# Designing an antibody against a PLAT domain

A tryptophan on a strand, just ahead of an aspartate-rich loop, marks this site on a PLAT domain-containing protein from Spirurina. Every structure and effect described here is computed, and none is measured.

Target: MVKSPYFGLGIIDCAYSVVVRTSNKENAGTTANIFVQLTDVEGMQTDKVRLKCSISHRKKFQRGHSDLFLLIEQNPLSKLKSLEVWHEKKGDCKPWLLHSVYIIEHMHHILYQFPCHKWLGDDPDDLVIFSFAKKIMLLRHKNQKD

Starting antibody Fv: VH: QVQLQQSGPGLVKPSGTLSLTCAVSGASVTGYHDWSWVRQSPGRGLEWIGGIDYDGNTYYSPSLKSRVTMSVDQPKNQFSLHLTSVTAADTAVYYCARKTSKGLYWGQGTLVTVSS VL: DIQLTQSPSSLSVSVGDRVTITCRASQAINILLAWYQQKPGKAPKLLLYAASRRPSGVPSRFSGSGSGTDFTLTISSLQPEDFATYYCQHNDDVSFFGGGTKVEIK

Backbone model:
């Protein structure tokens, strides 16, 4: 059963949020379009969502930054199976050194952490696929902000 | 385009060291890319030997780990494979490759024969 | 260690046939599976990645499916240039290959 995906002080109708951490290395950032897509164990998927508006930073995907994105208007899935992160190479966009990705599943108050440490964007349609079988932590929600 | 050109001797004596080099063009060997070595023999098929990432971390096949070393030569824009204490079982075609999240993009291959 | 078992080990087929090759992993690998085509005397060529995706330049007659442990490569209508050996690979930090499937002319 899916309950309201709202959390914190704002009322945001979303089931998932993603935090994307760009490595703090020279030239790690990118201006490319970055997309994510979640898939559950039954094969149902979110849309291929462009990570467009960072809540945490004005300019997204800069070296050393953690960018928070809300995956609005995405229907909740069953047990999550995989996450795809996609780098769309357009023109002279530079490769991107992805440090890690976090998925927040708001319904169950779960935070998943995916270490990466890989360059994306050398080839057209470059991507990374993460398996939720390696989830790192269960985050208990206590109505407080850290 | 990233291109790979292999070099190294095609004959190695038993108990010696197999040494191969892969020259990279179209990209820096220490830039954005991960590199790998794979070998192929009639009796064992394709066998991943190991890899080296953009940061220089190495990953070796458990079955070969005690005998294998990989390295990067940044000035020459090359990466290399060394396999020690070779036997006839190490006779194979050796490939260098660029490793990506999609898979491998292979060099031309080098037949290495271990024989007296 | 992950073991990949391909079946069949060889096929004798005719131009125009539908070809199905399977790859079974000893433990779940999600969709982290690539397929390669290798012609005699040549290096393997990436054919499919992420179980089902085609790189640029790979004909649409090649398709893939599967997730977890069971994966399939399908050639919808075999062409003369498709006689080759096909390999699956679990593409992760440590890589493993299947034993190969040789597709031969009947």
């Amino acid at each position: 059963m899916v309950k309201s995906p709202y959390f914190g002080l704002g009322i945001i109708d979303c089931a998932y949020s993603v935090v994307v951490r760009t490595s703090n290395k020279e030239n790690a950032g990118t201006t490319a379009n970055i997309f994510v897509q979640l898939t559950d164990v039954e094969g149902m998927q979110t849309d291929k969502v462009r990570l467009k508006c960072s809540i945490s930073h004005r300019k997204k995907f800069q070296r050393g930054h953690s960018d928070l994105f809300l995956l609005i208007e995405q229907n909740p899935l069953s047990k999550l199976k995989s996450l795809e992160v996609w780098h769309e190479k357009k023109g002279d966009c530079k490769p991107w050194l992805l440090h890690s990705v976090y998925i927040i599943e708001h319904m169950h108050h779960i935070l998943y952490q995916f270490p990466c440490h890989k360059w994306l964007g050398d080839d057209p349609d470059d991507l990374v696929i993460f398996s939720f079988a390696k989830k790192i932590m269960l985050l208990r929600h206590k109505n407080q902000k850290d | 385009q990233v291109q790979l050109q292999q070099s190294g001797p095609g004959l190695v004596k038993p108990s010696g060291t197999l040494s191969l080099t892969c020259a990279v063009s179209g990209a820096s060997v220490t830039g954005y890319h991960d590199w790998s070595w794979v070998r192929q023999s009639p009796g064992r098929g394709l066998e991943w030997i190991g890899g080296i990432d953009y940061d220089g971390n190495t990953y070796y096949s458990p079955s070969l780990k005690s005998r294998v070393t990989m390295s990067v030569d940044q000035p020459k824009n090359q990466f290399s494979l060394h396999l020690t204490s070779v036997t006839a079982a190490d006779t194979a075609v050796y490939y260098c490759a660029r490793k990506t999240s999609k898979g491998l993009y292979w060099g031309q291959g080098t037949l290495v024969t271990v024989s007296s | 260690d992950i073991q990949l078992t391909q079946s069949p080990s060889s096929l004798s087929v005719s131009v125009g046939d539908r070809v199905t090759i399977t790859c079974r992993a000893s433990q779940a690998i999600n969709i982290l599976l690539a397929w390669y085509q290798q012609k005699p005397g040549k290096a393997p060529k990436l054919l499919l990645y992420a179980a089902s995706r085609r790189p640029s330049g790979v004909p649409s007659r090649f398709s893939g499916s599967g997730s977890g442990t069971d994966f399939t490569l399908t050639i919808s209508s075999l062409q003369p240039e498709d006689f080759a050996t096909y390999y699956c690979q679990h593409n992760d930090d440590v890589s493993f290959f299947g034993g190969g499937t040789k597709v031969e002319i009947k």

Binder residues carry HC (heavy chain) or LC (light chain); all others belong to the target. Numbering is sequential along each chain. The parent is the best design so far.

## Trial 1

Problem: HC Tyr32, in CDR-H1, rests against Pro95 and Trp119. What does HC Y32R do?

Solution: Predicted binding is stronger, and this becomes the parent. Arginine keeps both contacts and takes over a salt bridge to Asp122 from HC Arg98. Its long stem and positive tip probably suit this junction of nonpolar and acidic surfaces.

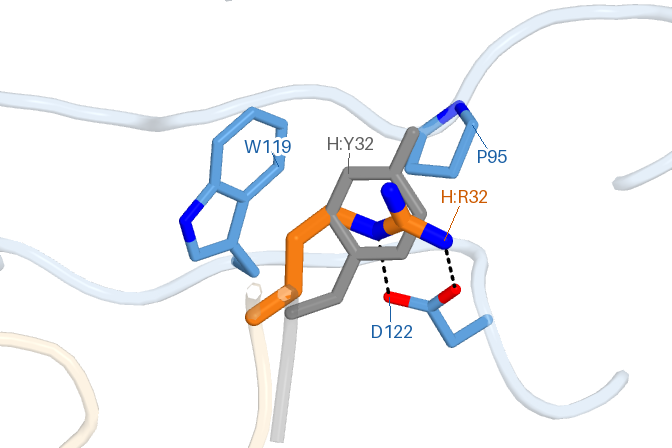
HC Y32R beside Pro95, Trp119 and Asp122, with the old side chain gray, the new one orange and target residues blue. Here and below, any dashes link polar atoms that lie close in one sampled model; the text goes by what most predictions agree on, which may be fewer bonds.

## Trial 2

Problem: HC Asp55 pairs with Lys25, LC Ile31 touches Ile129, and LC Arg53 pairs with Glu84. How does HC D55Q/LC I31P/LC R53Y fare?

Solution: It ranks about level, so the parent stays. Both salt bridges go, but proline still meets Ile129 and tyrosine lies against Trp86, which may compensate.

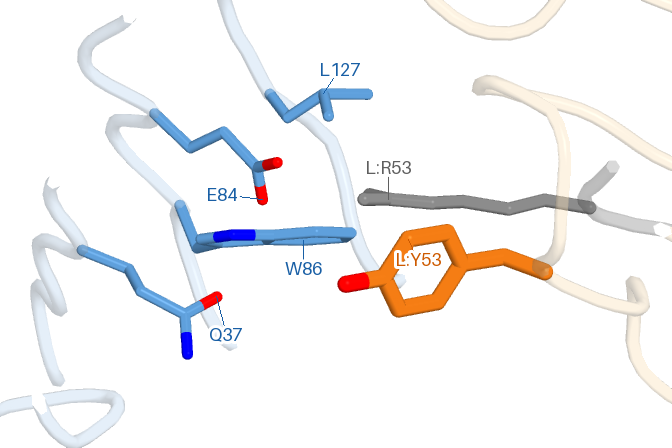
LC R53Y with Glu84, Trp86 and Leu127.

## Trial 3

Problem: HC Asp53 has no steady contact, while HC Ser101, in CDR-H3, hydrogen-bonds to the Leu127 backbone. What follows from HC D53Y/S101N?

Solution: The pair is expected to enhance affinity and is carried forward. Tyrosine only grazes Lys118, whereas asparagine bonds to Asp126 and the Trp119 backbone. The bridging amide is a plausible cause, though neither mutation is tested alone.

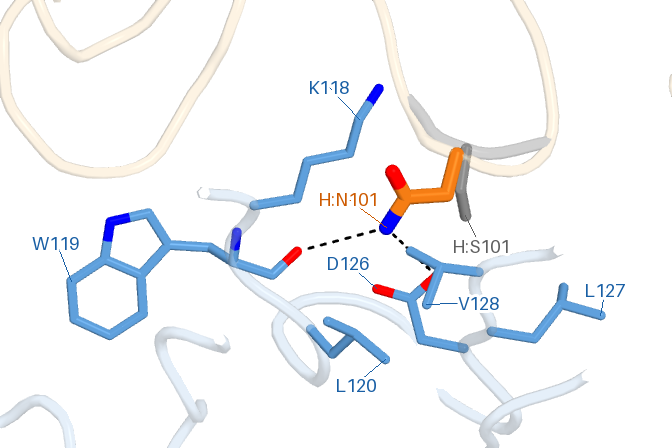
HC S101N with Trp119, Asp126 and Leu127.

## Trial 4

Problem: HC Tyr54, in CDR-H2, sits against Leu97, His117 and Trp119 and bonds to the His117 backbone. Does HC Y54F matter?

Solution: Predicted affinity is essentially unchanged, and the parent stays. Phenylalanine keeps the packing without the bond, while HC Asp55 gains a hydrogen bond to His117. The hydroxyl appears dispensable.

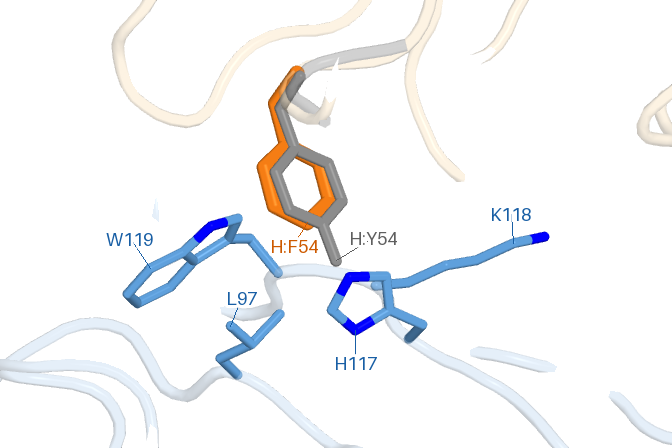
HC Y54F with Leu97, His117 and Trp119.

## Trial 5

Problem: HC Asn101 links Trp119 and Asp126, LC Asn30 skims the surface around Lys81, and LC Arg53 contacts Glu84 and Trp86. What comes of HC N101S/LC N30G/LC R53N?

Solution: Predicted binding is much weaker. Serine bonds to Asp126 and the Leu127 backbone but misses Trp119, glycine hardly reaches Lys81, and LC Asn53 has no steady partner. Lost reach at several positions may add up.

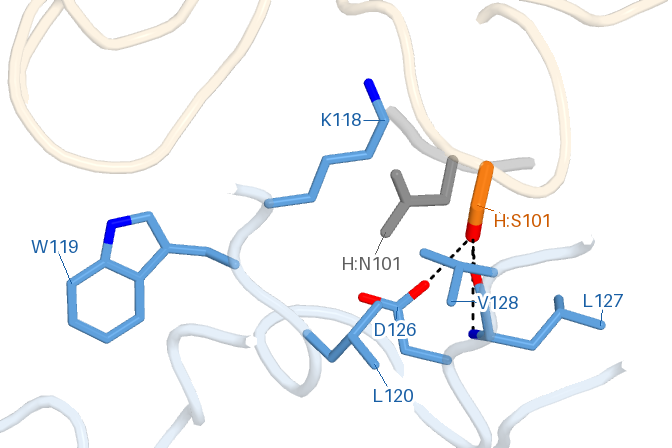
HC N101S with Trp119, Asp126 and Leu127.

## Trial 6

Problem: HC Arg98 forms a salt bridge with Asp123, and HC Asn101 bonds to Trp119 and Asp126. Where does HC R98Q/N101E rank?

Solution: It ranks far lower than the parent. Glutamine makes no lasting contact, and glutamate trades both hydrogen bonds for a salt bridge with Lys118. Making CDR-H3 more negative beside an acidic loop is probably costly.

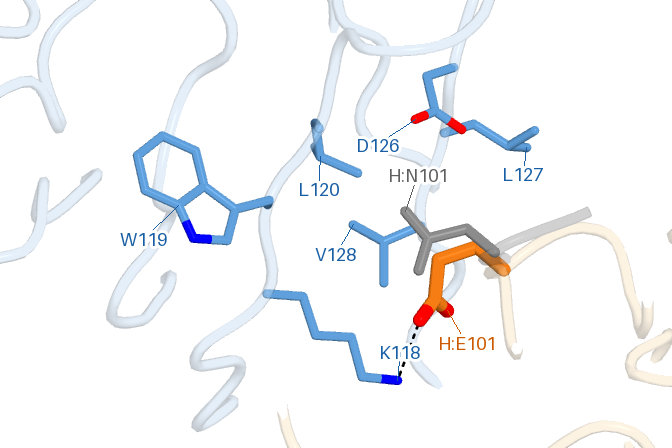
HC N101E with Lys118, Trp119 and Asp126.

## Trial 7

Problem: HC Arg32 contacts Pro95, Trp119 and Asp122, LC Ile31 touches Ile129, and LC Asp93 pairs with Lys118. What is the effect of HC R32S/LC I31F/LC D93N?

Solution: The combination is expected to reduce affinity. Serine retains only Trp119, phenylalanine still meets Ile129, and asparagine lets go of Lys118. The lost salt bridges are the likely cost.

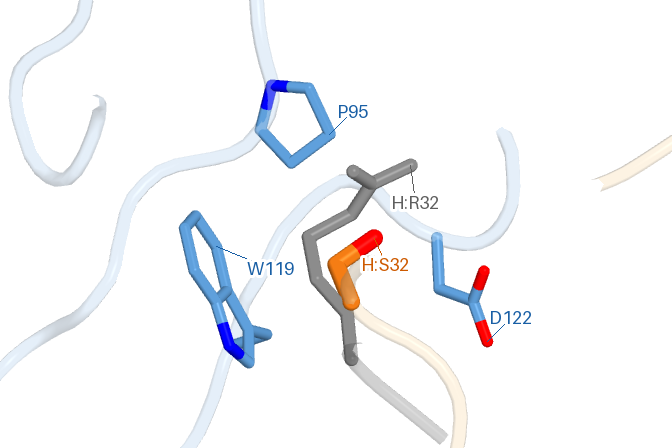
HC R32S with Pro95, Trp119 and Asp122.

## Trial 8

Problem: LC Ile31 lies on Ile129, while LC Arg53, in CDR-L2, pairs with Glu84 and leans on Trp86. What happens with LC I31L/R53L?

Solution: Predicted binding is about the same, and the parent is retained. The leucines keep the Ile129 and Trp86 contacts, suggesting that nonpolar packing can stand in for the Glu84 salt bridge.

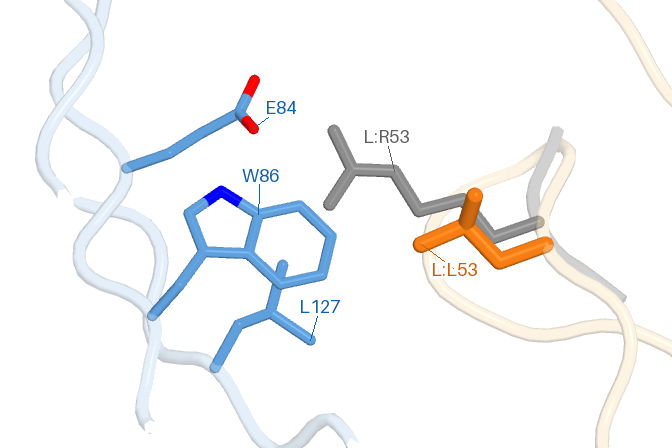
LC R53L with Glu84, Trp86 and Leu127.

## Trial 9

Problem: HC Arg32 and HC Arg98 pair with Asp122 and Asp123, respectively. How does HC R32Y/R98Y compare?

Solution: Predicted affinity is far lower, and the antibody shifts on the target. HC Tyr32 now meets Lys25 and Leu97, HC Tyr98 only brushes Trp119 and Asp122, and HC Tyr54 leaves Leu97. The arginines probably help anchor the heavy chain at the acidic loop.

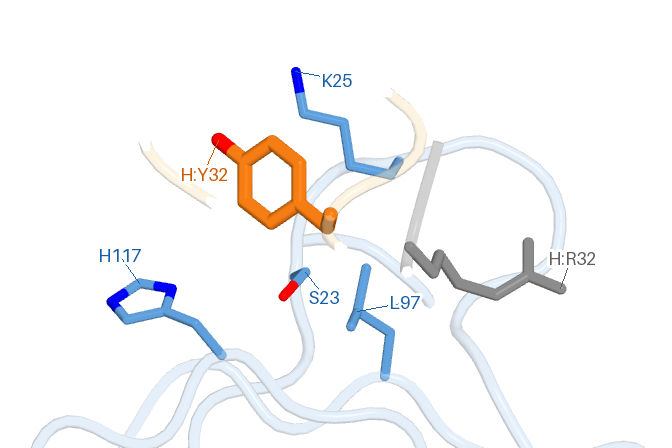
HC R32Y near Lys25, Leu97 and His117, with the old binder overlaid on the new pose.

## Trial 10

Problem: The ring of HC Tyr54 covers Leu97, His117 and Trp119. What does HC Y54P change?

Solution: The design ranks lower. Proline makes no steady contact. Since phenylalanine is tolerated, lost ring packing is the likely reason, although proline may also distort the loop.

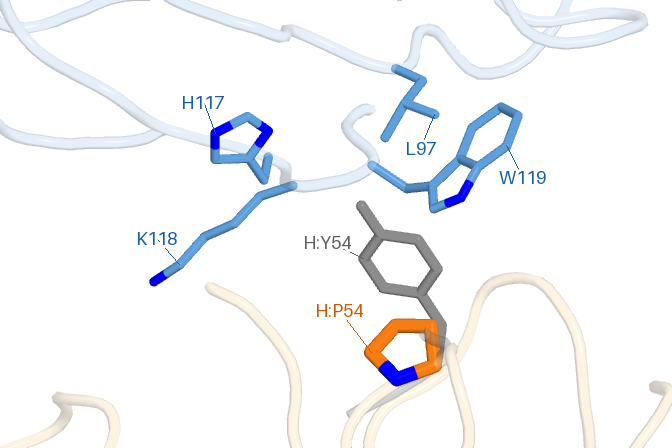
HC Y54P with Leu97, His117 and Trp119.

## Trial 11

Problem: HC Arg32 and HC Tyr54 both touch Trp119, the former also pairing with Asp122, while LC Ala50 grazes Leu127 and Ile129. What about HC R32K/HC Y54H/LC A50D?

Solution: Predicted binding is much weaker. The antibody cannot be placed reliably, so contacts cannot explain the result or single out a mutation.

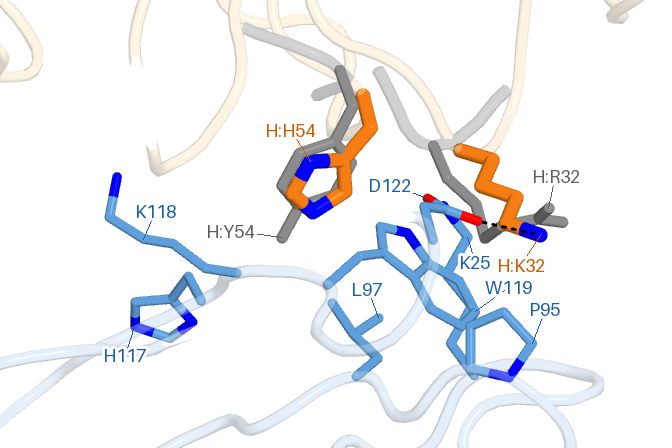
HC R32K/Y54H with Pro95, His117, Trp119 and Asp122.

## Trial 12

Problem: HC Asn101 bonds to Trp119 and Asp126, and LC Ile31 rests on Ile129. How does HC N101S/LC I31A perform?

Solution: Predicted affinity is lower. Serine again swaps the Trp119 backbone for that of Leu127, alanine scarcely reaches Ile129, and LC Arg53 leaves Trp86. Either shortened side chain could be responsible.

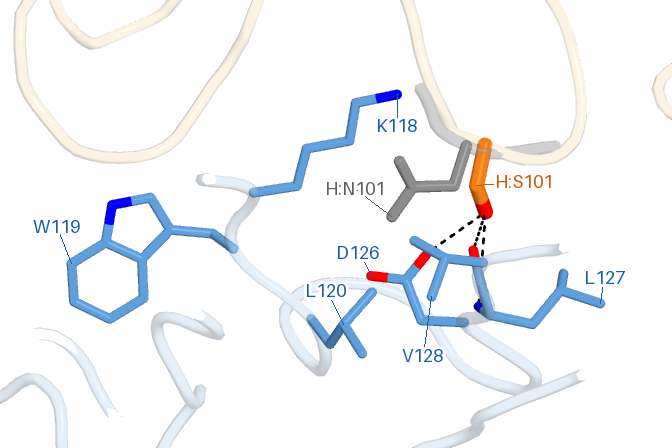
HC N101S beside Trp119, Asp126 and Leu127.

## Trial 13

Problem: HC Tyr105 and LC Val94 have no steady target contact, while LC Arg53 engages Glu84 and Trp86. What results from HC Y105I/LC R53K/LC V94K?

Solution: The design ranks higher and becomes the parent. LC Lys53 keeps both partners and adds Leu127, which HC Lys102 now touches too, and the HC Gly31 backbone bonds to Trp119. Added packing on Leu127 may help. The other two mutated residues still lack steady contacts but could act indirectly.

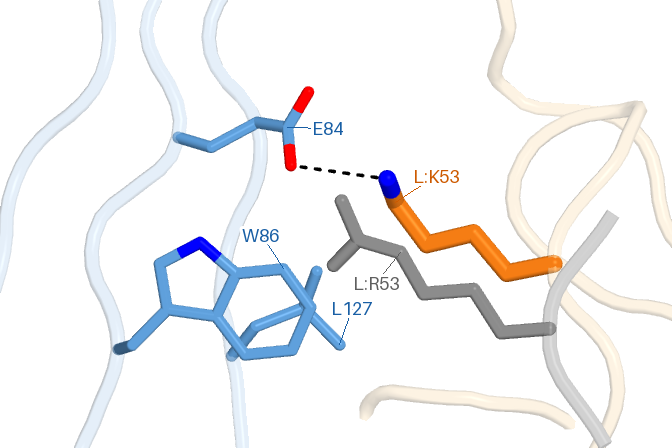
LC R53K with Glu84, Trp86 and Leu127.

## Trial 14

Problem: HC Arg32 spans Pro95, Trp119 and Asp122, and LC Lys53 spans Glu84, Trp86 and Leu127. What does HC R32G/LC K53R do?

Solution: It is expected to reduce affinity sharply. Glycine only skims His117 and Trp119, and LC Arg53 holds Glu84 alone. HC Arg98 picks up Asp122, apparently too little to offset the packing lost by both chains.

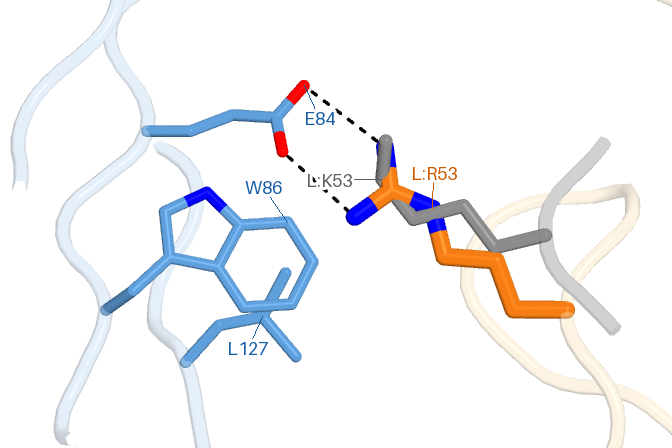
LC K53R with Glu84, Trp86 and Leu127.

## Trial 15

Problem: HC Tyr54 lies across Leu97, His117 and Trp119, and LC Ile31 meets Ile129. How does HC Y54D/LC I31L fare?

Solution: Predicted binding is weaker. Aspartate offers only a hydrogen bond to Trp119, leucine keeps Ile129, and LC Asn30 loses Lys81 and Ser131. That leucine is tolerated in trial 8, so the missing ring is the likelier cause.

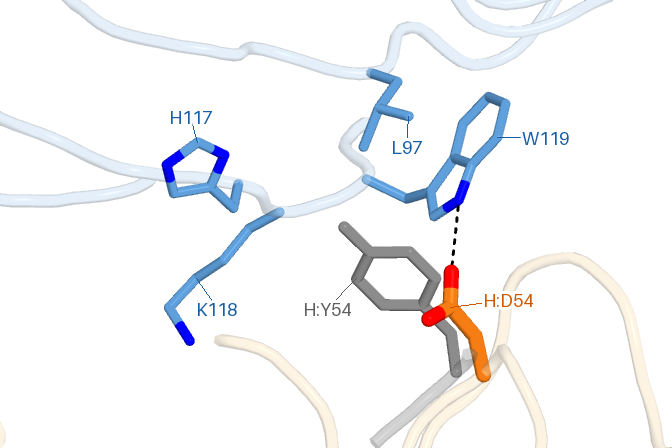
HC Y54D with Leu97, His117 and Trp119.

## Trial 16

Problem: The HC Gly31 backbone bonds to Trp119, and HC Arg98 pairs with Asp123. Where does HC G31F/R98D stand?

Solution: It ranks lower. Phenylalanine replaces the bond with packing against Trp119, while aspartate finds no partner. A negative charge probably suits the neighbouring acidic loop poorly.

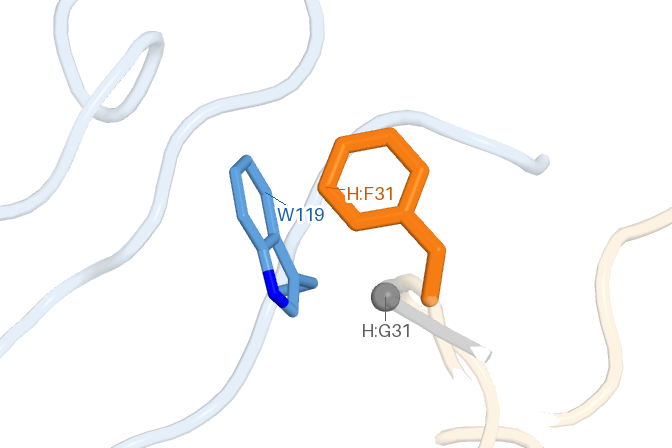
HC G31F with Trp119.

## Trial 17

Problem: HC Gly31 reaches Trp119 through a backbone hydrogen bond. What is the effect of HC G31I?

Solution: Predicted affinity is about equal, and the parent stays. Isoleucine has no steady contact, which suggests that the bond contributes little.

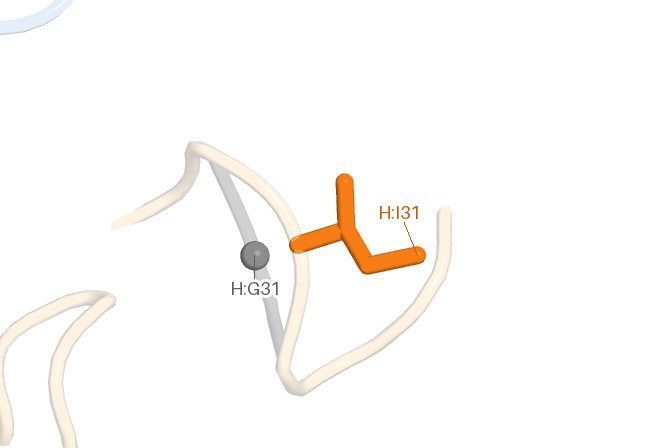
HC G31I, with no target residue near enough to draw.

## What does this target want from a binder?

The best design comes from trial 13. It carries HC Y32R/D53Y/S101N/Y105I and LC R53K/V94K, ranks far higher than the start, and has a confidently predicted interface.

Final design: VH: QVQLQQSGPGLVKPSGTLSLTCAVSGASVTGRHDWSWVRQSPGRGLEWIGGIYYDGNTYYSPSLKSRVTMSVDQPKNQFSLHLTSVTAADTAVYYCARKTNKGLIWGQGTLVTVSS VL: DIQLTQSPSSLSVSVGDRVTITCRASQAINILLAWYQQKPGKAPKLLLYAASKRPSGVPSRFSGSGSGTDFTLTISSLQPEDFATYYCQHNDDKSFFGGGTKVEIK

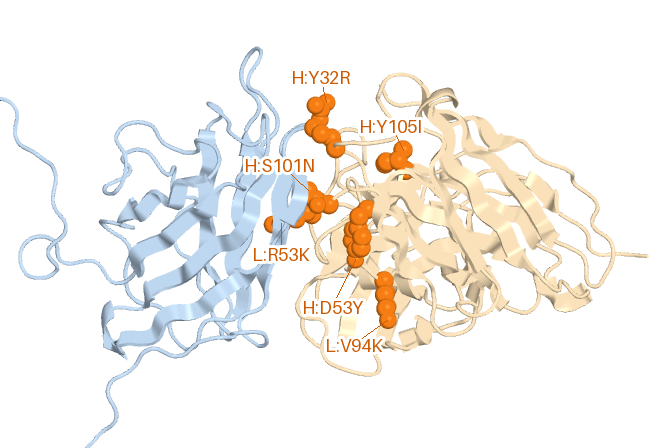
The final complex, with the target pale blue, the binder pale orange and side chains that differ from the start as orange spheres.

The predictions favor positive charge facing the acidic loop: HC Arg32 pairing with Asp122 while lying on Pro95 and Trp119, and HC Arg98 pairing with Asp123. They also favor tyrosine or phenylalanine at HC 54, over Leu97, His117 and Trp119, and asparagine at HC 101, linking the Trp119 backbone to Asp126.

On the light chain, they favor enough nonpolar bulk at LC 31 to reach Ile129, and a side chain at LC 53 that reaches Trp86. Lysine there also engages Glu84 and Leu127. Support for these two positions, and for HC 98 and HC 101, comes only from combined mutations and is less certain.

The predictions disfavor acidic residues at HC 98 or HC 101, small residues at HC 32, and removal of the ring at HC 54.